# Antibody substitutions at a surface of yeast m7GpppN-mRNA hydrolase

The target was the Nudix hydrolase domain of the Saccharomyces cerevisiae m7GpppN-mRNA hydrolase, an mRNA decapping enzyme. The site comprised an aspartate-rich loop, the preceding helix and part of a second loop. All structures and binding effects described here were predicted by computation, not measured in a laboratory.

Target sequence: KSIPVRGAAIFNENLSKILLVQGTESDSWSFPRGKISKDENDIDCCIREVKEEIGFDLTDYIDDNQFIERNIQGKNYKIFLISGVSEVFNFKPQVRNEIDKIEWFDFKKISKTMYKSNIKYYLINSMM

Starting antibody Fv: VH: EVTLKESGPALVKPTQTLTLTCTFSGFSLSTDGKSVGWIRQPPGKALEWLANIYRFDRKYYNPSLKNRLTISKDTSKNQVVLTMTNMDPVDTATYYCARSDQGAFDVWGQGTMVTVSS VL: DIQMTQSPSSLSASVGDRVTITCLASEDIYGYLAWYQQKPGKAPKLLIYAASTLQSGVPSRFSGSGSGTDYTLTISSLQPEDFATYYCQQYQNRPWTFGGGTKVEIK

The predicted pose of the binder on its target:
């Protein structure tokens, strides 16, 4: 029915910030993520989609056992929890016209103001 | 100071299995962003990547070597082991272990020459 | 697999010369390119990563540039210790692949 989605909640070295993306056709900020390809496992999908969307290789960061999984509107989301990523890495999309912005957000600010902010977030409140 | 050192036999007969150990210090594979890989260099020829092993035990191999490679780690000993089966004289090379970050190899061992000969 | 074509395969130069070495990737590598220096009997040494970022301790006469498929290593004023073989390496996609090398010799 709905193809499962895999992505990452990417935190910096001191866990104060989370890296979010905004698509070219959306004003919402969310996890870098994408749909599983044919014969692809969850980890490989997450690594591939994040590399495509932000240019960062999660292979050395991703732990099979650290994720949040939810079914939302009939679609299965699995978001791996990633930490220790440098803020100074030059994140750039490798796919054309899908990702407009990649930015670090103060995580406490997101969780405190998720329902009262004029900044739109997608999936974050459902999963965190 | 980060160092890596390769150890293993200098001479291997055709069809035998090569086992190489990389012993390193100054970092741990439990550290974010660091991995250990193996690269070989036949005499007078270019470098060829063989395998990498990552913190959470993910492993990647050069597909050109047709499942001849196995890589493993012992994090408590700061060691990575490469096993290569069915050795052939064309596999004669200097074998290096090296630390990588995102795929670039920033610190290399001195290398160990492995000769495959009757 | 991404093939790396390095040119020239060798060159002769004098101390003080400006030396340029090129690598061509078979597809876009998004700046995920490293340059290594190797002297006879020694392991490679990382000079440049991310196409243009100097590794700590590498002299500023080394510089890297390029984007897409085309990348260049430049030595602005060749020194006696720079006579070596140089390799590029892409780390966009596994398998990681190296160029064939450029041997820089004394004229």
């Amino acid at each position: 029915k709905s193809i499962p989605v895999r992505g990452a909640a990417i935190f910096n070295e001191n866990l104060s910030k989370i890296l979010l993306v905004q698509g070219t056709e959306s004003d919402s900020w969310s996890f870098p993520r994408g749909k599983i390809s044919k014969d692809e496992n969850d980890i490989d999908c997450c690594i591939r989609e994040v590399k495509e969307e932000i240019g960062f290789d999660l292979t050395d960061y991703i732990d099979d056992n650290q994720f949040i999984e939810r079914n939302i509107q009939g679609k299965n989301y699995k978001i791996f929890l990633i930490s220790g990523v440098s803020e100074v890495f030059n994140f750039k999309p490798q796919v054309r016209n899908e990702i407009d912005k990649i930015e670090w957000f103060d995580f406490k600010k997101i969780s405190k103001t998720m329902y009262k902010s004029n900044i739109k977030y997608y999936l974050i409140n459902s999963m965190m | 100071e980060v160092t890596l050192k390769e150890s293993g036999p200098a001479l291997v007969k055709p069809t035998q299995t090569l086992t190489l150990t990389c012993t390193f210090s100054g970092f741990s594979l439990s550290t974010d962003g660091k991995s250990v890989g193996w690269i070989r260099q036949p005499p007078g020829k270019a470098l060829e990547w063989l395998a990498n092993i990552y913190r959470f035990d993910r492993k990647y191999y050069n597909p050109s070597l047709k499942n001849r490679l196995t890589i493993s780690k012992d994090t408590s000993k700061n060691q990575v082991v490469l096993t290569m089966t069915n050795m052939d004289p064309v596999d004669t090379a200097t074998y290096y272990c090296a630390r990588s970050d995102q795929g670039a190899f920033d610190v290399w061992g001195q290398g160990t020459m492995v000769t495959v000969s009757s | 697999d991404i093939q790396m074509t390095q040119s020239p395969s060798s060159l002769s130069a004098s101390v003080g010369d400006r030396v340029t070495i090129t690598c061509l990737a078979s597809e876009d590598i998004y700046g995920y390119l490293a340059w290594y220096q190797q002297k006879p009997g020694k392991a490679p040494k990382l000079l440049i990563y991310a196409a243009s970022t100097l590794q700590s301790g590498v002299p500023s006469r080394f510089s890297g540039s390029g984007s897409g498929t085309d990348y260049t290593l430049t030595i602005s004023s060749l020194q006696p210790e720079d006579f070596a073989t140089y390799y590029c390496q892409q780390y966009q996609n596994r398998p990681w692949t190296f160029g064939g090398g450029t041997k820089v010799e004394i004229k």

Numbering is sequential along each chain. Binder residues carry the prefix VH or VL, and all others belong to the target. Each round was compared with the reference, the best design up to that point.

## CDR-H2 and the light-chain contacts

Round 1 combined VH Y54K and VH F56R in CDR-H2, where the tyrosine had rested on target T59 and D60, and the phenylalanine on Y61, I62 and D63. Predicted affinity fell sharply. The complex could not be modelled reliably, perhaps because flexible, charged side chains could not replace the rings covering this loop.

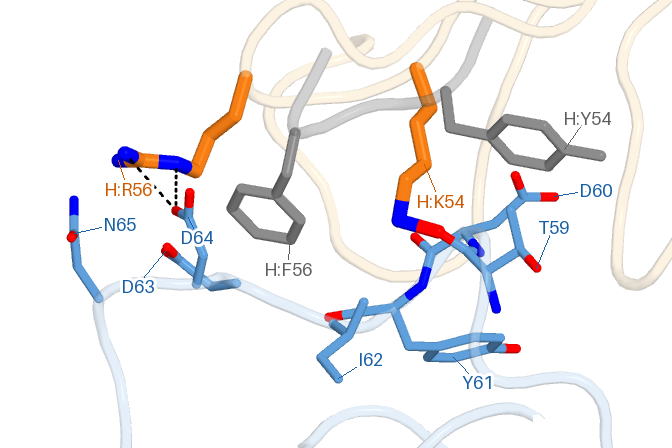
VH Y54K and VH F56R beside target T59 to N65, with old side chains gray, new ones orange and target residues blue. In every panel, a dashed line is a polar contact in that particular model; the text follows the consensus of the predictions, so the two can differ.

Round 2 paired VL Y30H in CDR-L1 with VL W96K in CDR-L3. The tyrosine had packed against target Q94 and hydrogen-bonded to its backbone, while the tryptophan had grazed D57. Predicted affinity was essentially unchanged. Histidine kept the packing without the bond, and lysine made no stable contact. New hydrogen bonds to D44 and K51 may have offset lost salt bridges to D44 and D57.

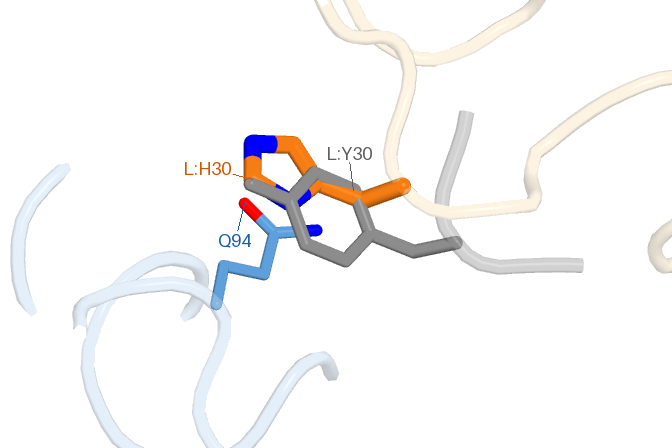
VL Y30H beside target Q94.

In round 3, VH F56L replaced the ring over target Y61 to D63, and VH D101P changed a CDR-H3 residue lacking stable contacts. A large fall in predicted affinity followed. No dependable structure emerged, so the two effects could not be separated.

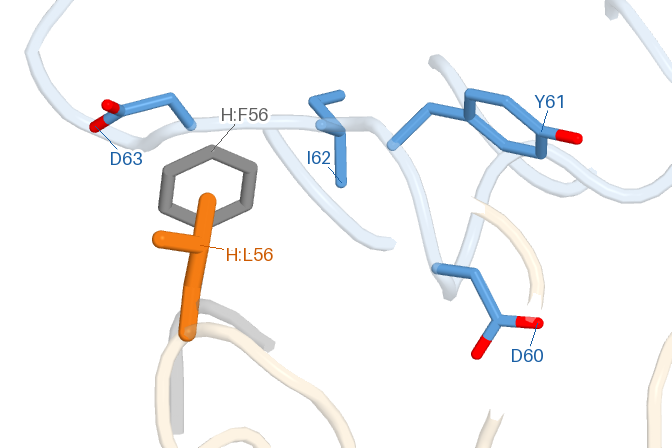
VH F56L beside target D60 to D63.

Round 4 tested VL N93D, at a CDR-L3 position with no lasting target contact. Predicted affinity held level, probably because the aspartate likewise stayed clear of the target.

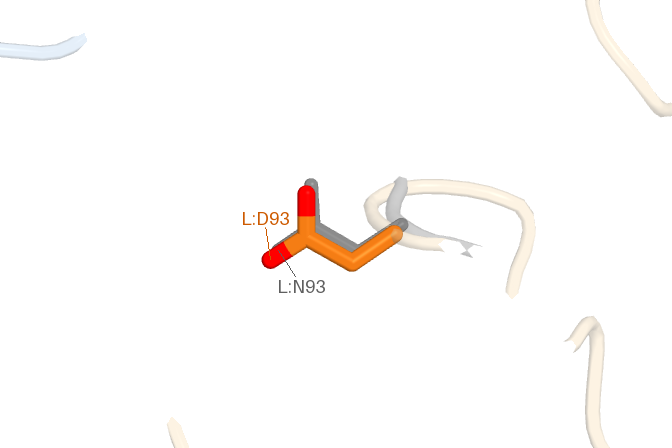
VL N93D, with no target residue close enough to draw.

Round 5 introduced VH Q102L and VL R94K. The glutamine had contacted target F56, D57 and F89 and bonded to the D57 backbone; the arginine had formed a salt bridge with D57 and a hydrogen bond with T59. Predicted affinity hardly moved. Both hydrogen bonds disappeared, but leucine still met the two phenylalanines and lysine kept the bridge, which apparently sufficed.

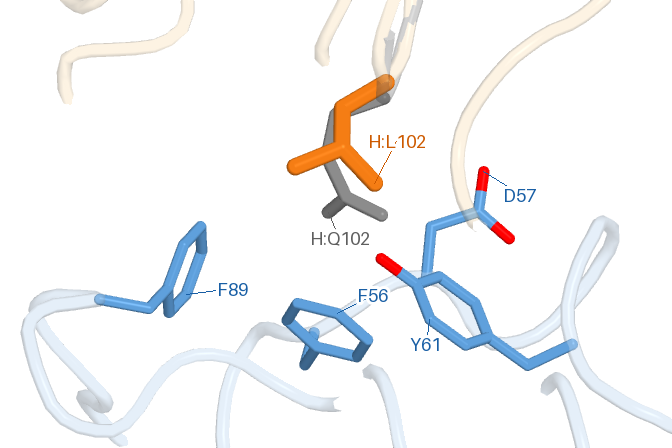
VH Q102L among target F56, D57, Y61 and F89.

In round 6, VH S35R in CDR-H1 and VH R55K in CDR-H2 replaced residues that had only brushed target D60. Predicted affinity fell steeply, and the binder could not be placed with confidence. The original light contacts did not explain the loss.

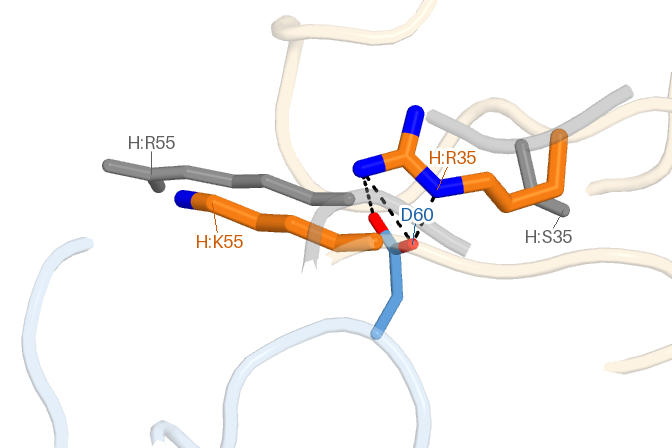
VH S35R and VH R55K near target D60.

Round 7 made VL Y30L alone, removing the tyrosine that packed against and bonded to target Q94. Predicted affinity fell. Leucine still touched Q94 but lacked the backbone bond. Since histidine had lost that bond without a net penalty, a flat ring may have mattered more.

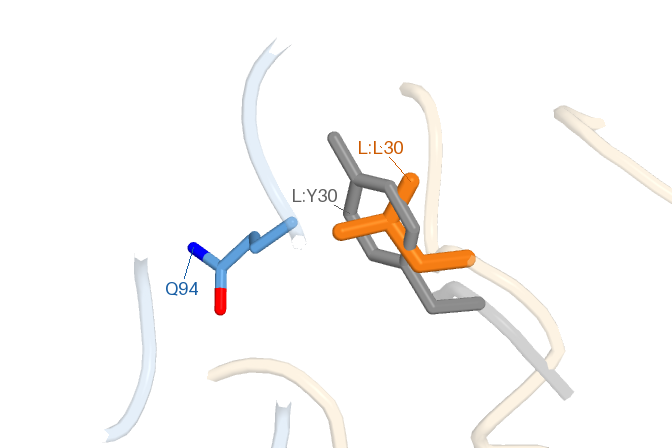
VL Y30L beside target Q94.

Round 8 changed the rings covering target T59 to D63, with VH Y54I and VH F56Y. Predicted affinity fell a long way. Isoleucine retained D60 but lost T59, and tyrosine retained I62 and D63 but lost Y61. VH R58 also traded its D44 salt bridge for backbone bonds to T59 and I62. Reduced coverage of the loop was a plausible cause.

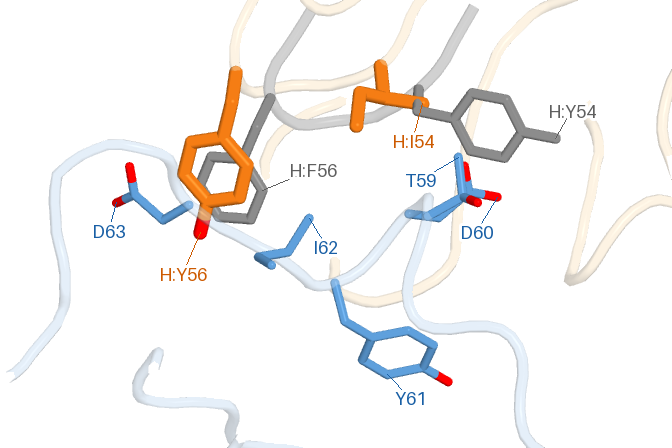
VH Y54I and VH F56Y along target T59 to D63.

## CDR-H1 beside target D60 and Y61

Round 9 combined VH G33P and VH K34V. Both old residues had lightly touched target D60, and the glycine also Y61. Predicted affinity rose slightly, and the pair entered the reference. Proline took over packing against Y61 from VH D32, valine remained peripheral, and VH R55 gained a bond to the D60 backbone. A side chain against Y61 may have helped, although neither substitution was isolated.

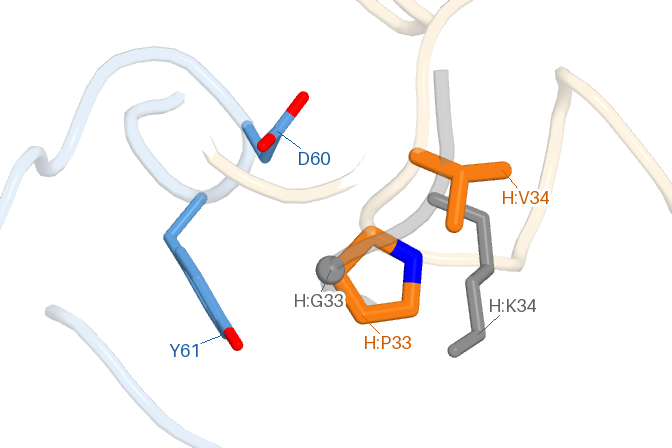
VH G33P and VH K34V near target D60 and Y61.

Round 10 restored the lysine with VH V34K and added VH S35T, both at positions skimming target D60. The result was a fall in predicted affinity. Threonine pressed against D60, while lysine stayed marginal. Either crowding of the aspartate or loss of the valine could have been responsible.

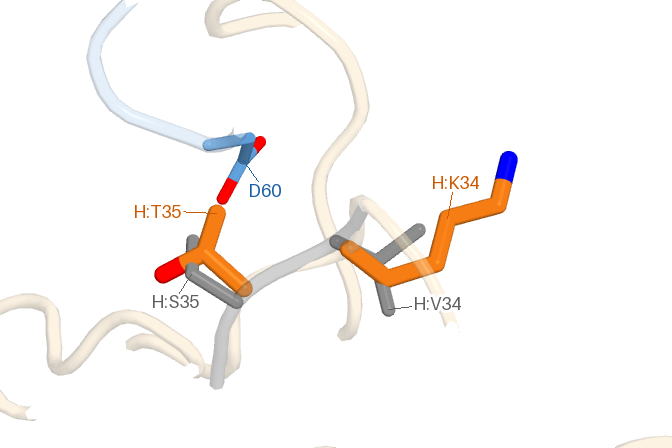
VH V34K and VH S35T near target D60.

In round 11, VH P33K and VH V34R replaced the proline on target Y61 and the valine near D60. Predicted affinity stayed about the same. Lysine also lay against Y61, suggesting that its aliphatic stem could stand in for proline, while arginine formed no salt bridge with D60.

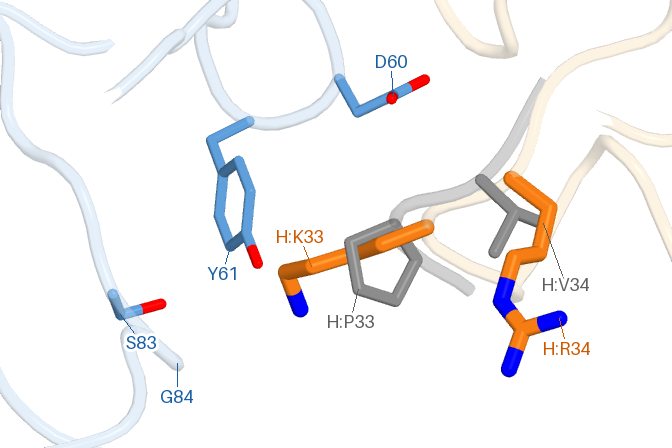
VH P33K and VH V34R with target D60, Y61, S83 and G84.

## Contacts along the acidic loop and helix

Round 12 paired VH R55K with VH F56R, altering the arginine bonded to the target D60 backbone and the ring on Y61 to D63. Predicted affinity fell heavily. Lysine lost the bond, and the new arginine exchanged the ring's packing for a salt bridge with D63. Charge pairing seemed a poor replacement for those contacts.

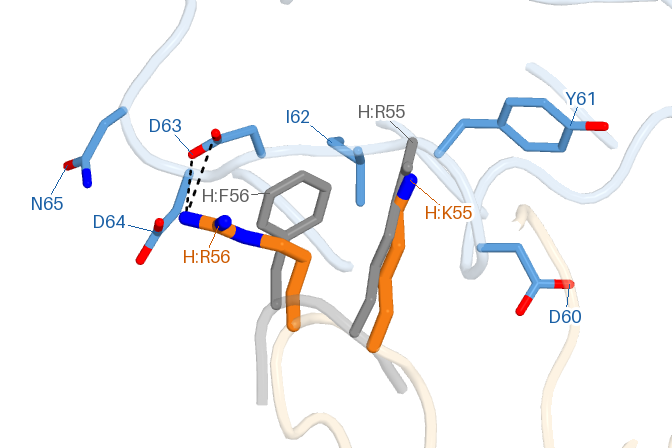
VH R55K and VH F56R beside target D60 to N65.

Round 13 introduced VL Y30R and VL R94Y. The tyrosine had held target Q94, whereas the arginine by now only grazed D57 and T59. There was a large fall in predicted affinity. VL R30 contacted E52, Q94 and V95 and formed a salt bridge with E52, but lacked the Q94 backbone bond; VL Y94 found no stable partner. Losing the ring beside Q94 may again have been costly.

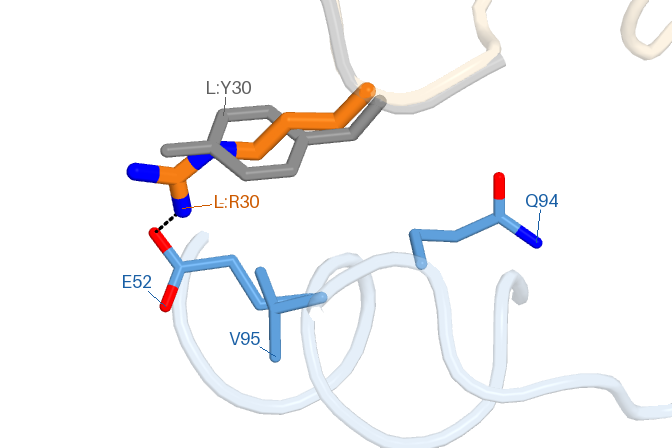
VL Y30R near target E52, Q94 and V95, with the old binder laid onto the new pose.

Round 14 tested VH R55Y alone, replacing the arginine bonded to the target D60 backbone. Predicted affinity fell sharply, leaving no trustworthy model of the complex. Together with the two lysine variants, this suggested a need for arginine's particular shape and hydrogen-bond donors.

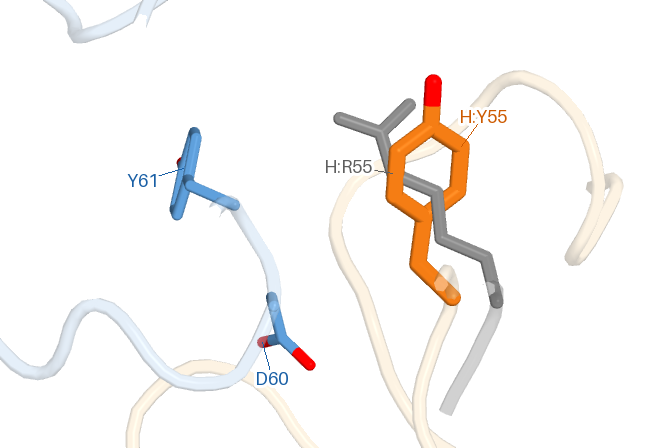
VH R55Y near target D60 and Y61.

Round 15 combined VH R58Y and VL Q92L. The arginine had lain against target I43 and formed salt bridges with D44 and D64; the glutamine had bonded to K51 and Q94. Predicted affinity showed little change. Tyrosine packed against I43, T59 and I62 and bonded to the I62 backbone, possibly compensating for the bridges. Leucine rested on Q94 and kept the K51 bond, which used the binder's backbone.

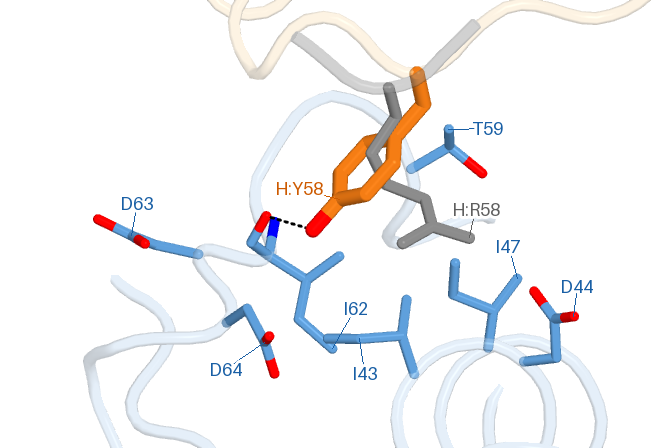
VH R58Y among target I43, D44, T59, I62 and D64.

## CDR-H3 and the rim of the interface

Round 16 made VH D101P alone, at an aspartate that in this reference sat close to target D60. Predicted affinity rose, and the substitution was carried forward. Proline scarcely touched D60, but VH Q102 gained a hydrogen bond to it as VH R55 lost its backbone bond. Relief of repulsion between like charges was the likely reason, perhaps aided by a stiffer loop. This also implicated VH F56L in the round 3 loss.

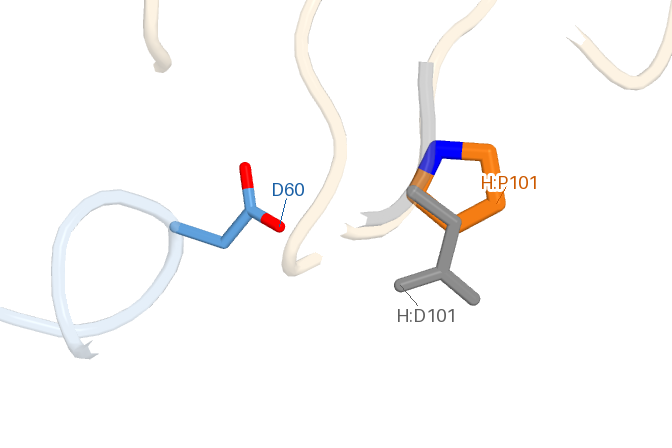
VH D101P beside target D60.

Round 17 paired VL G31S with VL Y32N in CDR-L1. The glycine had made no stable contact, and the tyrosine had bonded to the target G55 backbone. A slight rise in predicted affinity brought both into the reference. Serine remained off the target and asparagine only brushed Q94, so the contacts did not explain the gain.

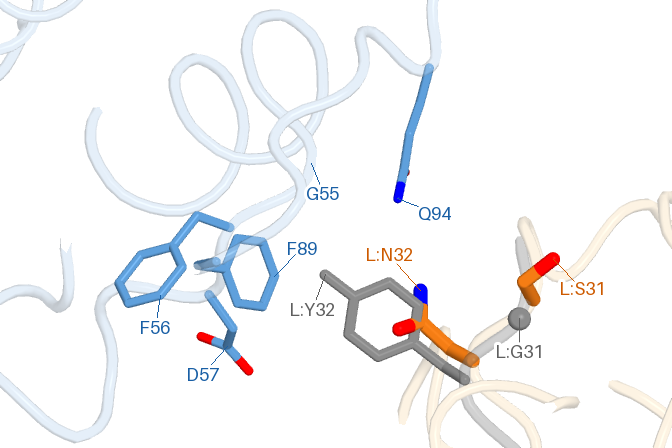
VL G31S and VL Y32N near target G55 to D57, F89 and Q94.

In round 18, VH P33L replaced the proline resting on target D60 and Y61. Predicted affinity was largely unaffected. Leucine kept the Y61 contact, although VH Q102 lost its packing on target F56 and a bond to D60. Several side chains thus appeared able to serve against Y61.

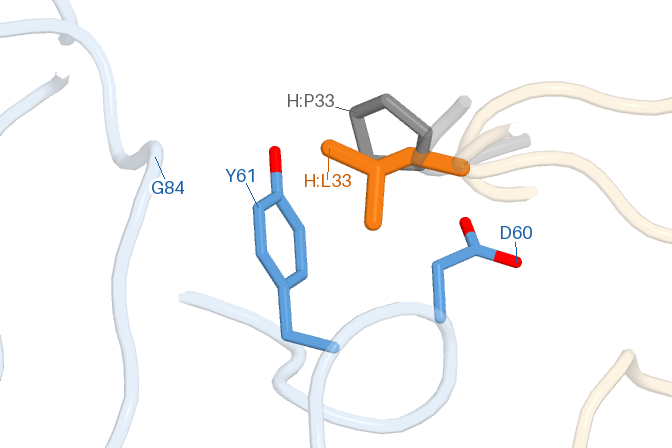
VH P33L with target D60, Y61 and G84.

Round 19 combined VL N93D and VL R94Y, where the asparagine had grazed target K51 and the arginine D57 and T59. Predicted affinity remained level. Aspartate stayed marginal and tyrosine made no lasting contact. This tolerance pointed to VL Y30R as the likelier cause of the round 13 loss, although the references differed.

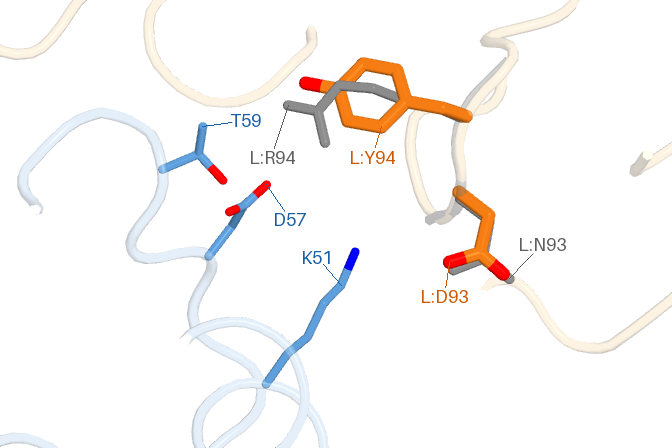
VL N93D and VL R94Y near target K51, D57 and T59.

## The interface as a whole

The best design came from round 17 and carried VH G33P, VH K34V, VH D101P, VL G31S and VL Y32N. Its predicted affinity was far above that of the starting Fv, and its interface was modelled with confidence.

Final sequence: VH: EVTLKESGPALVKPTQTLTLTCTFSGFSLSTDPVSVGWIRQPPGKALEWLANIYRFDRKYYNPSLKNRLTISKDTSKNQVVLTMTNMDPVDTATYYCARSPQGAFDVWGQGTMVTVSS VL: DIQMTQSPSSLSASVGDRVTITCLASEDIYSNLAWYQQKPGKAPKLLIYAASTLQSGVPSRFSGSGSGTDYTLTISSLQPEDFATYYCQQYQNRPWTFGGGTKVEIK

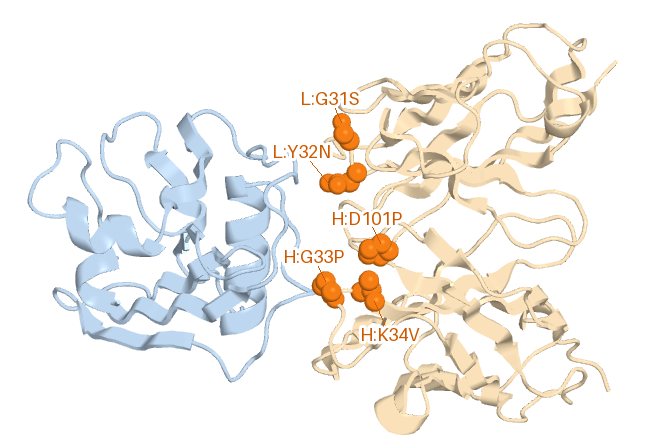
The final complex, with the target pale blue, the binder pale orange and side chains that differ from the start as orange spheres.

The predictions favored aromatic packing along the acidic loop, with VH Y54 on target T59 and D60 and VH F56 on Y61 to D63, although these rings were only changed in double substitutions. They also favored arginine at VH 55, a ring at VL 30 against target Q94, and uncharged proline at VH 101 near D60. More tentatively, VH 33 benefited from a side chain reaching Y61. VH R58, VH Q102 and VL Q92 supplied polar contacts but tolerated replacements that packed against the target; VH Y60, on T59, went untested.

The predictions argued against placing an acid beside target D60 and against trading the binder's contacting rings for positive charges. Despite the acidity of the site, the designs that gained a salt bridge at the expense of a ring had much lower predicted affinity.